Q: The target is a Fur family ferric uptake regulator from Chloroflexota, and the binder is an 86-residue minibinder. These are the two starting sequences. How does the starting design sit?

Target sequence: MGFTELANARLETIGFRSTAPRRAVLRAIEAAGAPFTVEDLLASLPDVGRATVFRTIKLLHELDLLCRVPLEDGSVRYQLSEGGHHHHLVCRGCGRFTEFTDLELDARIQEQARAHDFILEGHAVELYGLCRECRGQGA

Starting binder sequence: SELRELKDELFNELDDLFDKNAEDENIVELFIDFIEEFRDAHKLSKEFNKAIDKFIKDLEKKGKKISPWEVFNIISDFKDDVKKIQ

A: Fur family proteins are typically metal-responsive, DNA-binding transcription regulators. Everything here is computed, structures and outcomes alike: the verdicts reflect how good an interface is predicted to be, and no experiment stands behind them.

In the model, two binder helices lie against a target patch running from Arg50 to Glu62, with Ile14 to Phe16 at one edge and Arg68 and Tyr78 at another. From the binder's first helix, Asp15 pairs with the target's Arg55 and touches Ala51, Phe18 rests on Arg50, Ala51 and Phe54, and the Asp19 side chain hydrogen-bonds to the backbone of Arg50 and Ala51. Just after it, Glu23 forms a salt bridge with Arg50. From the binder's fourth helix, Pro68 touches Phe54, Trp69 covers Val38, Phe54, Ile57 and Lys58, Phe72 covers Ala51, Phe54 and Arg55, and Asn73 hydrogen-bonds to Lys58. Lys79 sits near Arg55, positive beside positive.

Q: Trial 1 puts arginine in place of Glu23, phenylalanine in place of Asp80 and arginine in place of Lys83. What happens?

A: The trio is predicted to bind worse, so the baseline stays. Glu23 had paired with the target's Arg50, while Asp80 and Lys83 on helix 4 had no steady partner. The model no longer places the binder with confidence. Arginine at 23 would set positive against positive, a likely contributor, though the three swaps can't be separated.

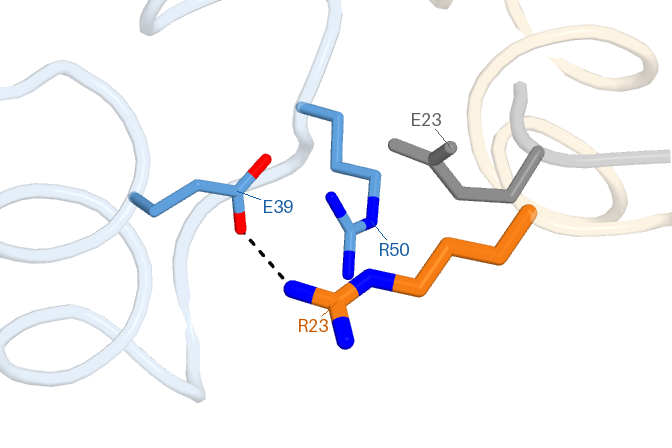
Close-up of arginine in place of the binder's Glu23, with the old side chain gray, the new one orange, and the target's Glu39 and Arg50 blue. Only one of the repeated predictions is pictured each time, with dashes for its possible hydrogen bonds; the text counts only contacts that most of the models share.

Q: Trial 2 puts tyrosine in place of Phe18, aspartate in place of Glu23 and tyrosine in place of Phe72. Does the baseline change?

A: No, this set is inferior by the score. Phe18 and Phe72 both lie on the target's Ala51 and Phe54, and Glu23 holds Arg50. Tyrosine keeps the ring but adds a polar hydroxyl, and aspartate keeps the charge on a shorter arm. One or more of these small changes may fit poorly, but without a trustworthy pose the contacts can't say which.

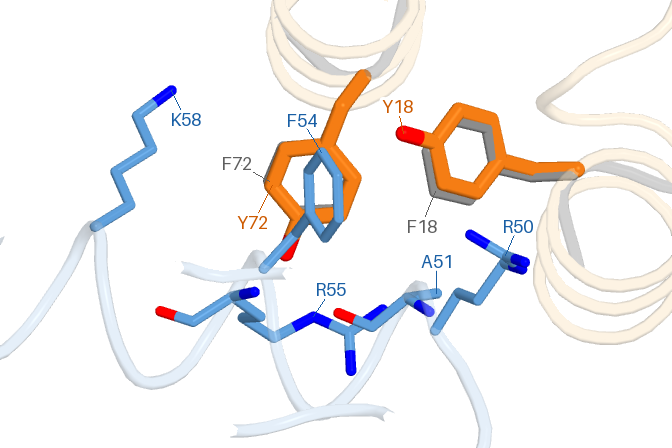
Close-up of tyrosine in place of the binder's Phe72 and Phe18, laid onto the earlier design's pose, with the target's Arg50, Ala51, Phe54, Arg55 and Lys58.

Q: Trial 3 puts tryptophan in place of Asp19, valine in place of Ala22 and methionine in place of Pro68. How does it fare?

A: It is expected to reduce affinity, and the baseline stands. Asp19 touches the target's Gly49 and hydrogen-bonds to the backbone beside it; Ala22 only grazes Arg50; Pro68 lies on Phe54. No reliable placement survives. Tryptophan is far bulkier than aspartate and cannot replace its charged, hydrogen-bonding group, which plausibly hurts, though the other two swaps may share the blame.

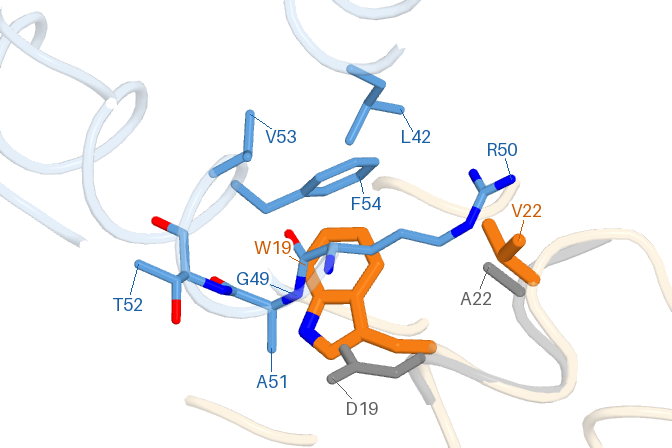
Close-up of tryptophan in place of the binder's Asp19 and valine in place of Ala22, laid onto the earlier design's pose, with the target's Leu42, Gly49, Arg50, Ala51, Thr52, Val53 and Phe54.

Q: Trial 4 puts proline in place of Asp15, arginine in place of Phe18, glycine in place of Asp19 and glycine in place of Pro68. What is the verdict?

A: Damaging, by prediction, so nothing is carried forward. All four original residues touch the target: Asp15 at Arg55 and Ala51, Phe18 at Arg50 to Phe54, Asp19 at the Arg50 and Ala51 backbone, Pro68 at Phe54. The swaps remove two acids and an aromatic ring from a patch rich in arginine, and the predicted pose becomes unreliable. That loss is the likeliest reason, shared among the four.

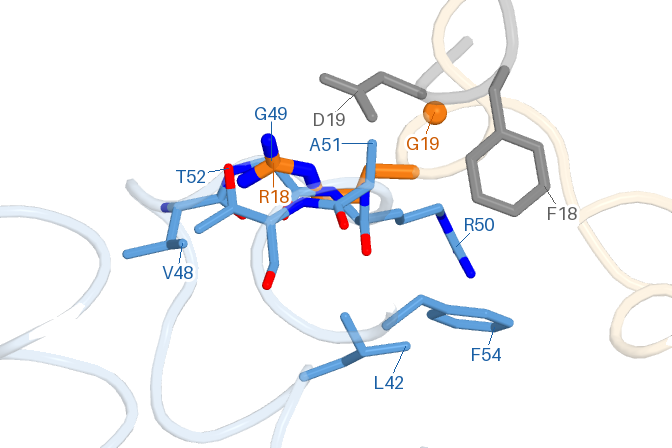
Close-up of glycine in place of the binder's Asp19 and arginine in place of Phe18, laid onto the earlier design's pose, with the target's Leu42, Val48, Gly49, Arg50, Ala51, Thr52 and Phe54.

Q: Trial 5 puts glutamate in place of Pro68, leucine in place of Phe78 and arginine in place of Lys83. Better or worse?

A: Better: the modelled interaction gets stronger, and all three swaps join the baseline. Pro68 had touched only the target's Phe54. Glu68 keeps that contact and adds a salt bridge to Arg50, at the price of sitting near the like-charged Glu39. The new charge pair probably helps. Positions 78 and 83 touch nothing steadily before or after, so their share is unknown.

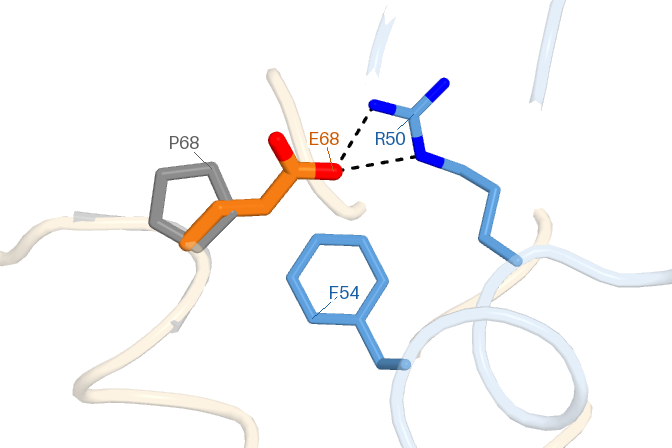
Close-up of glutamate in place of the binder's Pro68, with the target's Arg50 and Phe54.

Q: Trial 6 works from that new baseline, with arginine in place of Phe18, valine in place of Ala22, isoleucine in place of Glu23 and threonine in place of Ser76. What follows?

A: A large drop: the set is predicted to bind far worse, and the baseline holds. Phe18 lies on Arg50, Ala51 and Phe54, Ala22 now rests on Arg50, Glu23 pairs with that same arginine, and Ser76 merely brushes Lys58. Arginine at 18 brings positive charge toward Arg50 while isoleucine at 23 gives up a negative one. Both plausibly weaken the fit, but the model offers no dependable pose to test that.

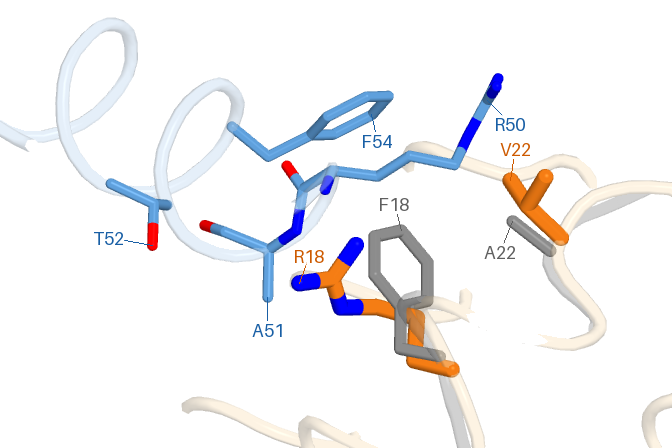
Close-up of arginine in place of the binder's Phe18 and valine in place of Ala22, laid onto the earlier design's pose, with the target's Arg50, Ala51, Thr52 and Phe54.

Q: Trial 7 puts aspartate in place of Asn73 and arginine in place of Lys79, both on helix 4. What changes?

A: The pair is predicted to be advantageous and enters the baseline. Asn73 had a hydrogen bond to the target's Lys58; Asp73 turns it into a salt bridge, and gaining an opposite charge is the likely benefit. Arg79 stays as close to the like-charged Arg55 as Lys79 was, so its contacts show no gain.

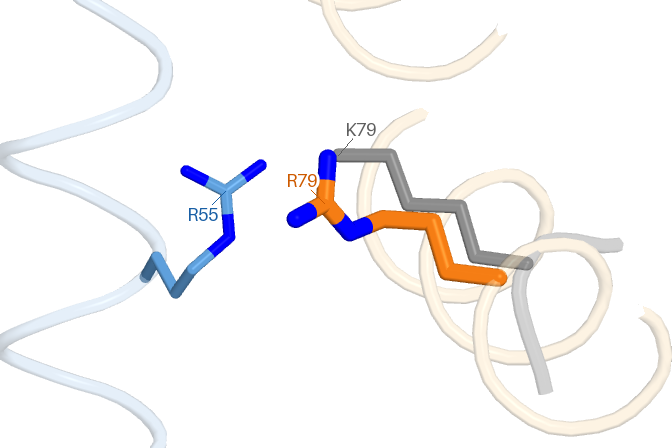
Close-up of arginine in place of the binder's Lys79, with the target's Arg55.

Q: Trial 8 puts threonine in place of Phe18, glutamine in place of Glu23 and valine in place of Ser76. How does the score respond?

A: It falls heavily, and the swaps are dropped. Threonine is much smaller than the ring that covers the target's Arg50, Ala51 and Phe54, and glutamine has no charge with which to hold Arg50, although Glu23 also sits near the target's Glu39. Losing ring and charge together probably matters most. Again the pose is too uncertain to read new contacts.

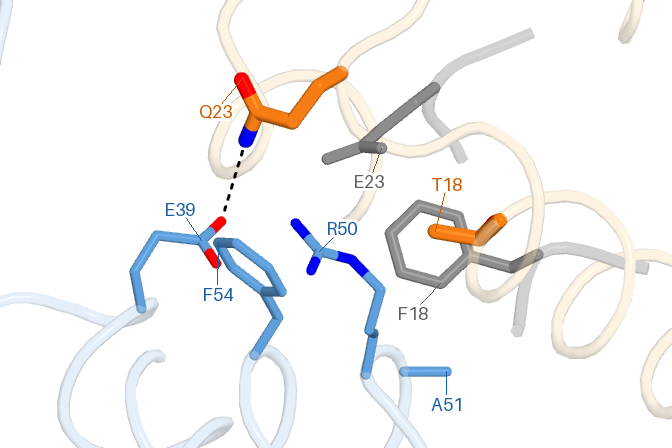
Close-up of threonine in place of the binder's Phe18 and glutamine in place of Glu23, with the target's Glu39, Arg50, Ala51 and Phe54.

Q: Trial 9 puts methionine in place of Phe72, leucine in place of Ser76 and phenylalanine in place of Asp80. What does the model say?

A: This trio is superior by the score and becomes the baseline. Met72 keeps Ala51, Phe54 and Arg55 but lets go of Lys58. Leu76, where serine barely reached Lys58, now covers Phe16, Arg55 and Lys58, and Phe80 gains Phe16. Nearby, Arg79 also reaches Phe16, and the Arg83 side chain hydrogen-bonds to the backbone of Ile14. The added greasy surface around Phe16 likely helps. Phenylalanine at 80 also appeared in trial 1, in losing company.

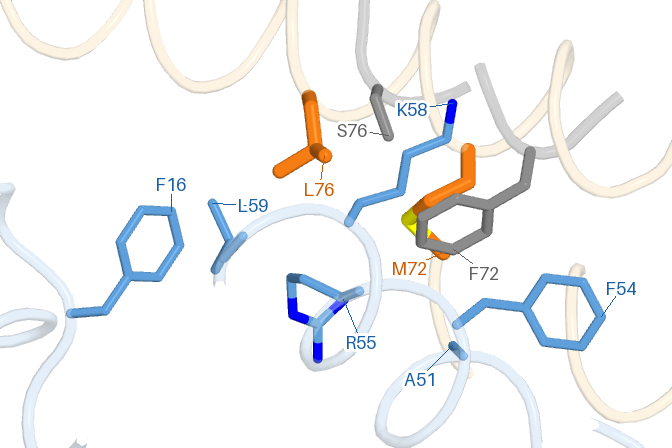
Close-up of methionine in place of the binder's Phe72 and leucine in place of Ser76, with the target's Phe16, Ala51, Phe54, Arg55, Lys58 and Leu59.

Q: Trial 10 puts glutamate in place of Arg4, glutamate in place of Asp15, lysine in place of Ala22 and methionine in place of Trp69. Where does that leave things?

A: With the baseline unchanged, because the set is expected to reduce affinity. Met69 keeps the target's Phe54 and Ile57 but loses Val38, Lys58 and Tyr78, and Lys22 places a positive charge by Arg50. The smaller side chain at 69 is a plausible cause. Glu15 keeps both contacts of Asp15, and Glu4 ends a like-charge approach to Arg17, so neither shows an obvious fault.

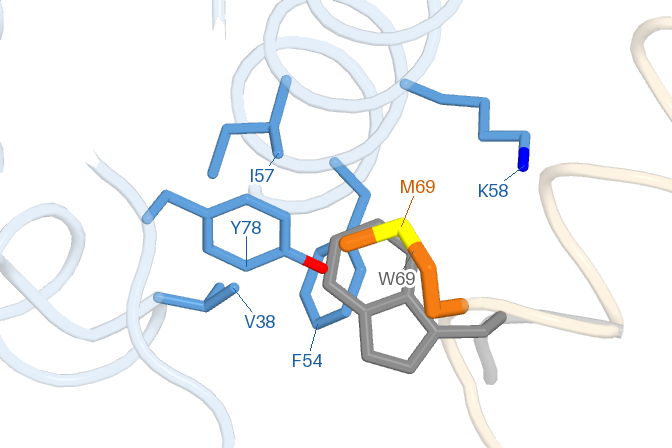
Close-up of methionine in place of the binder's Trp69, with the target's Val38, Phe54, Ile57, Lys58 and Tyr78.

Q: Trial 11 puts histidine in place of Arg4, tyrosine in place of Asp73, alanine in place of Leu76 and arginine in place of Phe80. Is it carried forward?

A: No, it is predicted to be strongly damaging. Asp73 pairs with the target's Lys58, Leu76 covers Phe16, Arg55 and Lys58, and Phe80 rests on Phe16. The swaps take away a negative charge and two greasy side chains, a likely reason for the fall, and confidence in the pose goes too. Their separate effects stay unknown.

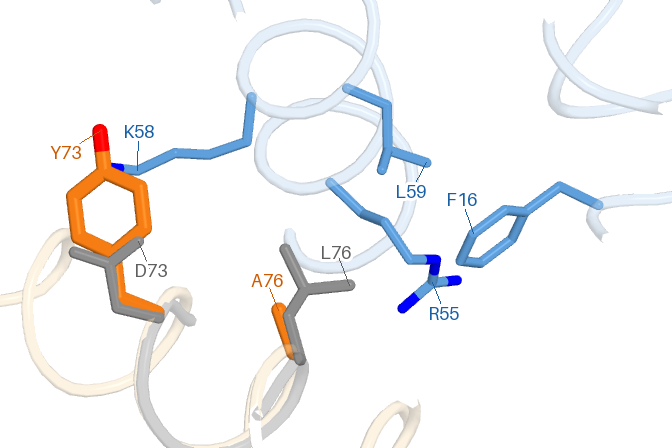
Close-up of alanine in place of the binder's Leu76 and tyrosine in place of Asp73, laid onto the earlier design's pose, with the target's Phe16, Arg55, Lys58 and Leu59.

Q: Trial 12 puts leucine in place of Asp19, methionine in place of Glu68 and glutamate in place of Arg79. What is the result?

A: The modelled interaction gets far weaker, and the baseline stays. Leucine can't make the side-chain hydrogen bonds Asp19 gives the Arg50 and Ala51 backbone, and methionine can't make Glu68's salt bridge to Arg50. Those polar losses probably count. Glutamate at 79 would seem better suited to nearby Arg55, yet it doesn't rescue the set, and no firm pose shows why.

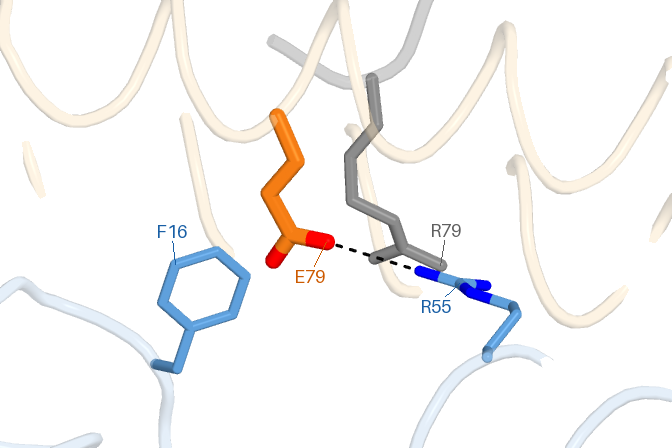
Close-up of glutamate in place of the binder's Arg79, with the target's Phe16 and Arg55.

Q: Trial 13 puts leucine in place of Glu68, aspartate in place of Leu76 and histidine in place of Phe80. Do the charges balance out?

A: Not by the score, which drops sharply, so these swaps go no further. Here the contacts are readable. Leu68 still touches the target's Phe54 but loses Arg50. Asp76 gains salt bridges to Arg55 and Lys58 yet gives up Phe16, and His80 touches nothing steadily. Arg79 loses Phe16 and Arg83 loses its Ile14 hydrogen bond. The new charge pairs apparently don't repay the lost greasy cover.

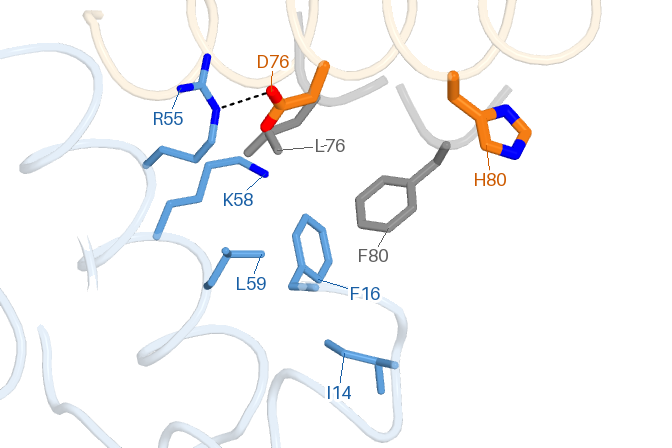
Close-up of aspartate in place of the binder's Leu76 and histidine in place of Phe80, with the target's Ile14, Phe16, Arg55, Lys58 and Leu59.

Q: Trial 14 puts glutamine in place of Asn49, asparagine in place of Asp58, threonine in place of Ser67 and leucine in place of Val71. Do these matter?

A: They are predicted to bind better together, and all four join the baseline. None touches the target steadily before or after. Trp69 does resettle, gaining the target's His61 and Arg68 while losing Val38 and Phe54, and Asp73 adds packing against Lys58. Those mixed shifts don't clearly explain the gain.

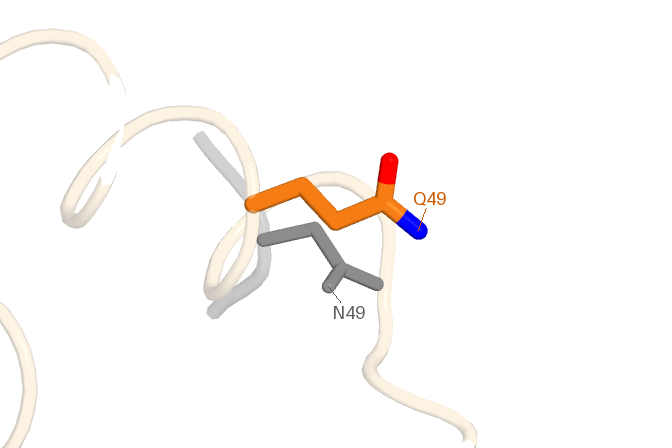
Close-up of glutamine in place of the binder's Asn49, where no target residue is close enough to be drawn.

Q: Trial 15 puts tyrosine in place of Asp19, lysine in place of Met72, tyrosine in place of Phe80 and asparagine in place of Arg83. What is predicted?

A: Much poorer binding, so the baseline is kept. Asp19 holds the Arg50 and Ala51 backbone, Met72 covers Ala51, Phe54, Arg55 and Lys58, Phe80 meets Phe16, and Arg83 reaches Ile14 and Gly15. Lysine at 72 would bring positive charge to Arg55 and Lys58, a probable problem among several. The model can't place this version reliably.

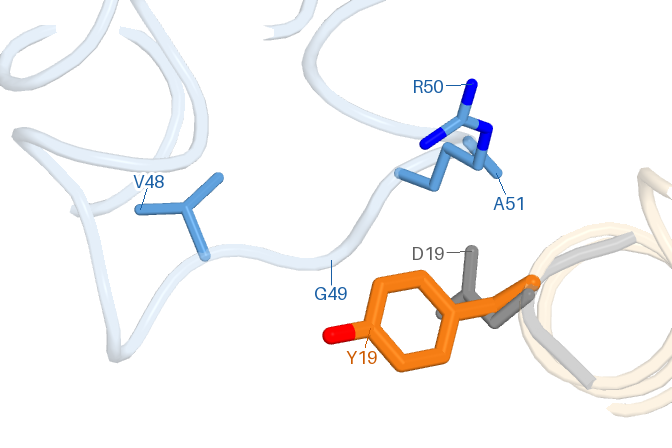
Close-up of tyrosine in place of the binder's Asp19, laid onto the earlier design's pose, with the target's Val48, Gly49, Arg50 and Ala51.

Q: Trial 16 puts histidine in place of Phe18, asparagine in place of Phe80 and valine in place of Arg83. How does the binder respond?

A: Its pose shifts, and it is predicted to bind far worse; the baseline remains. His18 keeps Ala51 and gains a hydrogen bond to Arg55, but loses Arg50 and Phe54. Asn80 and Val83 lose their contacts altogether. Asp19 trades its backbone hydrogen bonds for a salt bridge with Arg55. The lost greasy contacts probably outweigh the new polar ones.

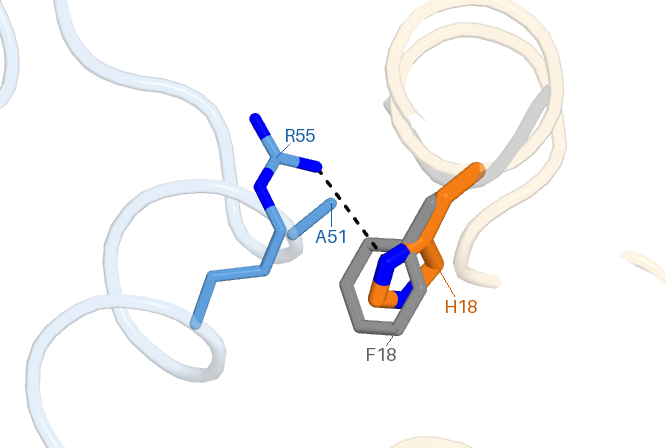
Close-up of histidine in place of the binder's Phe18, with the old binder laid onto the new pose and the target's Ala51 and Arg55.

Q: Which design is the overall best, then?

A: The baseline set in trial 14, which combines the swaps of trials 5, 7, 9 and 14. It is predicted to bind far better than the starting design, with a confidently modelled interface.

Final binder sequence: SELRELKDELFNELDDLFDKNAEDENIVELFIDFIEEFRDAHKLSKEFQKAIDKFIKNLEKKGKKITEWELMDIILDLRFDVRKIQ

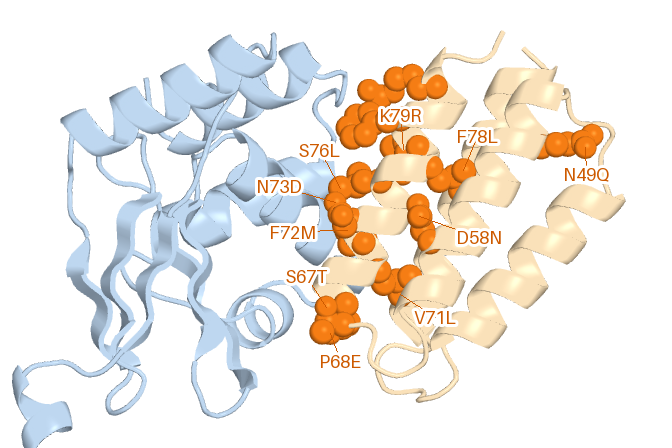
The whole final complex, with the target pale blue, the binder pale orange, and the side chains that differ from the start as orange spheres.

Q: What does this target want from a binder?

A: The predictions favor acids facing its arginines and lysine, with greasy side chains between them. On the first helix, keep Asp15 by Arg55, Phe18 over Ala51 and Phe54, and Asp19 at the Arg50 and Ala51 backbone. Every set that replaces Phe18 or Asp19 scores worse, though always alongside other swaps. Glu23 is similar: arginine, aspartate, isoleucine and glutamine all appear in losing sets. It makes no steady contact in the final model, however, so its role is less certain.

On the fourth helix, glutamate suits position 68, where it can reach Arg50 and Phe54, and aspartate suits 73, facing Lys58. Trp69 offers a broad surface near Ile57 and Tyr78. Methionine at 72, leucine at 76 and phenylalanine at 80 cover the stretch from Phe54 to Phe16, and Arg83 can reach the Ile14 backbone.

The things to avoid are extra positive charge near Arg50, Arg55 and Lys58, and polar or shrunken side chains where Phe16 and Phe54 need cover. Arg79 is tolerated near Arg55, so the charge rule isn't absolute. Nor does a new salt bridge guarantee a gain, as aspartate at 76 shows. Because swaps came in groups, these are leanings for each position, not isolated effects, and trial 14 is a reminder that residues away from the interface may matter too.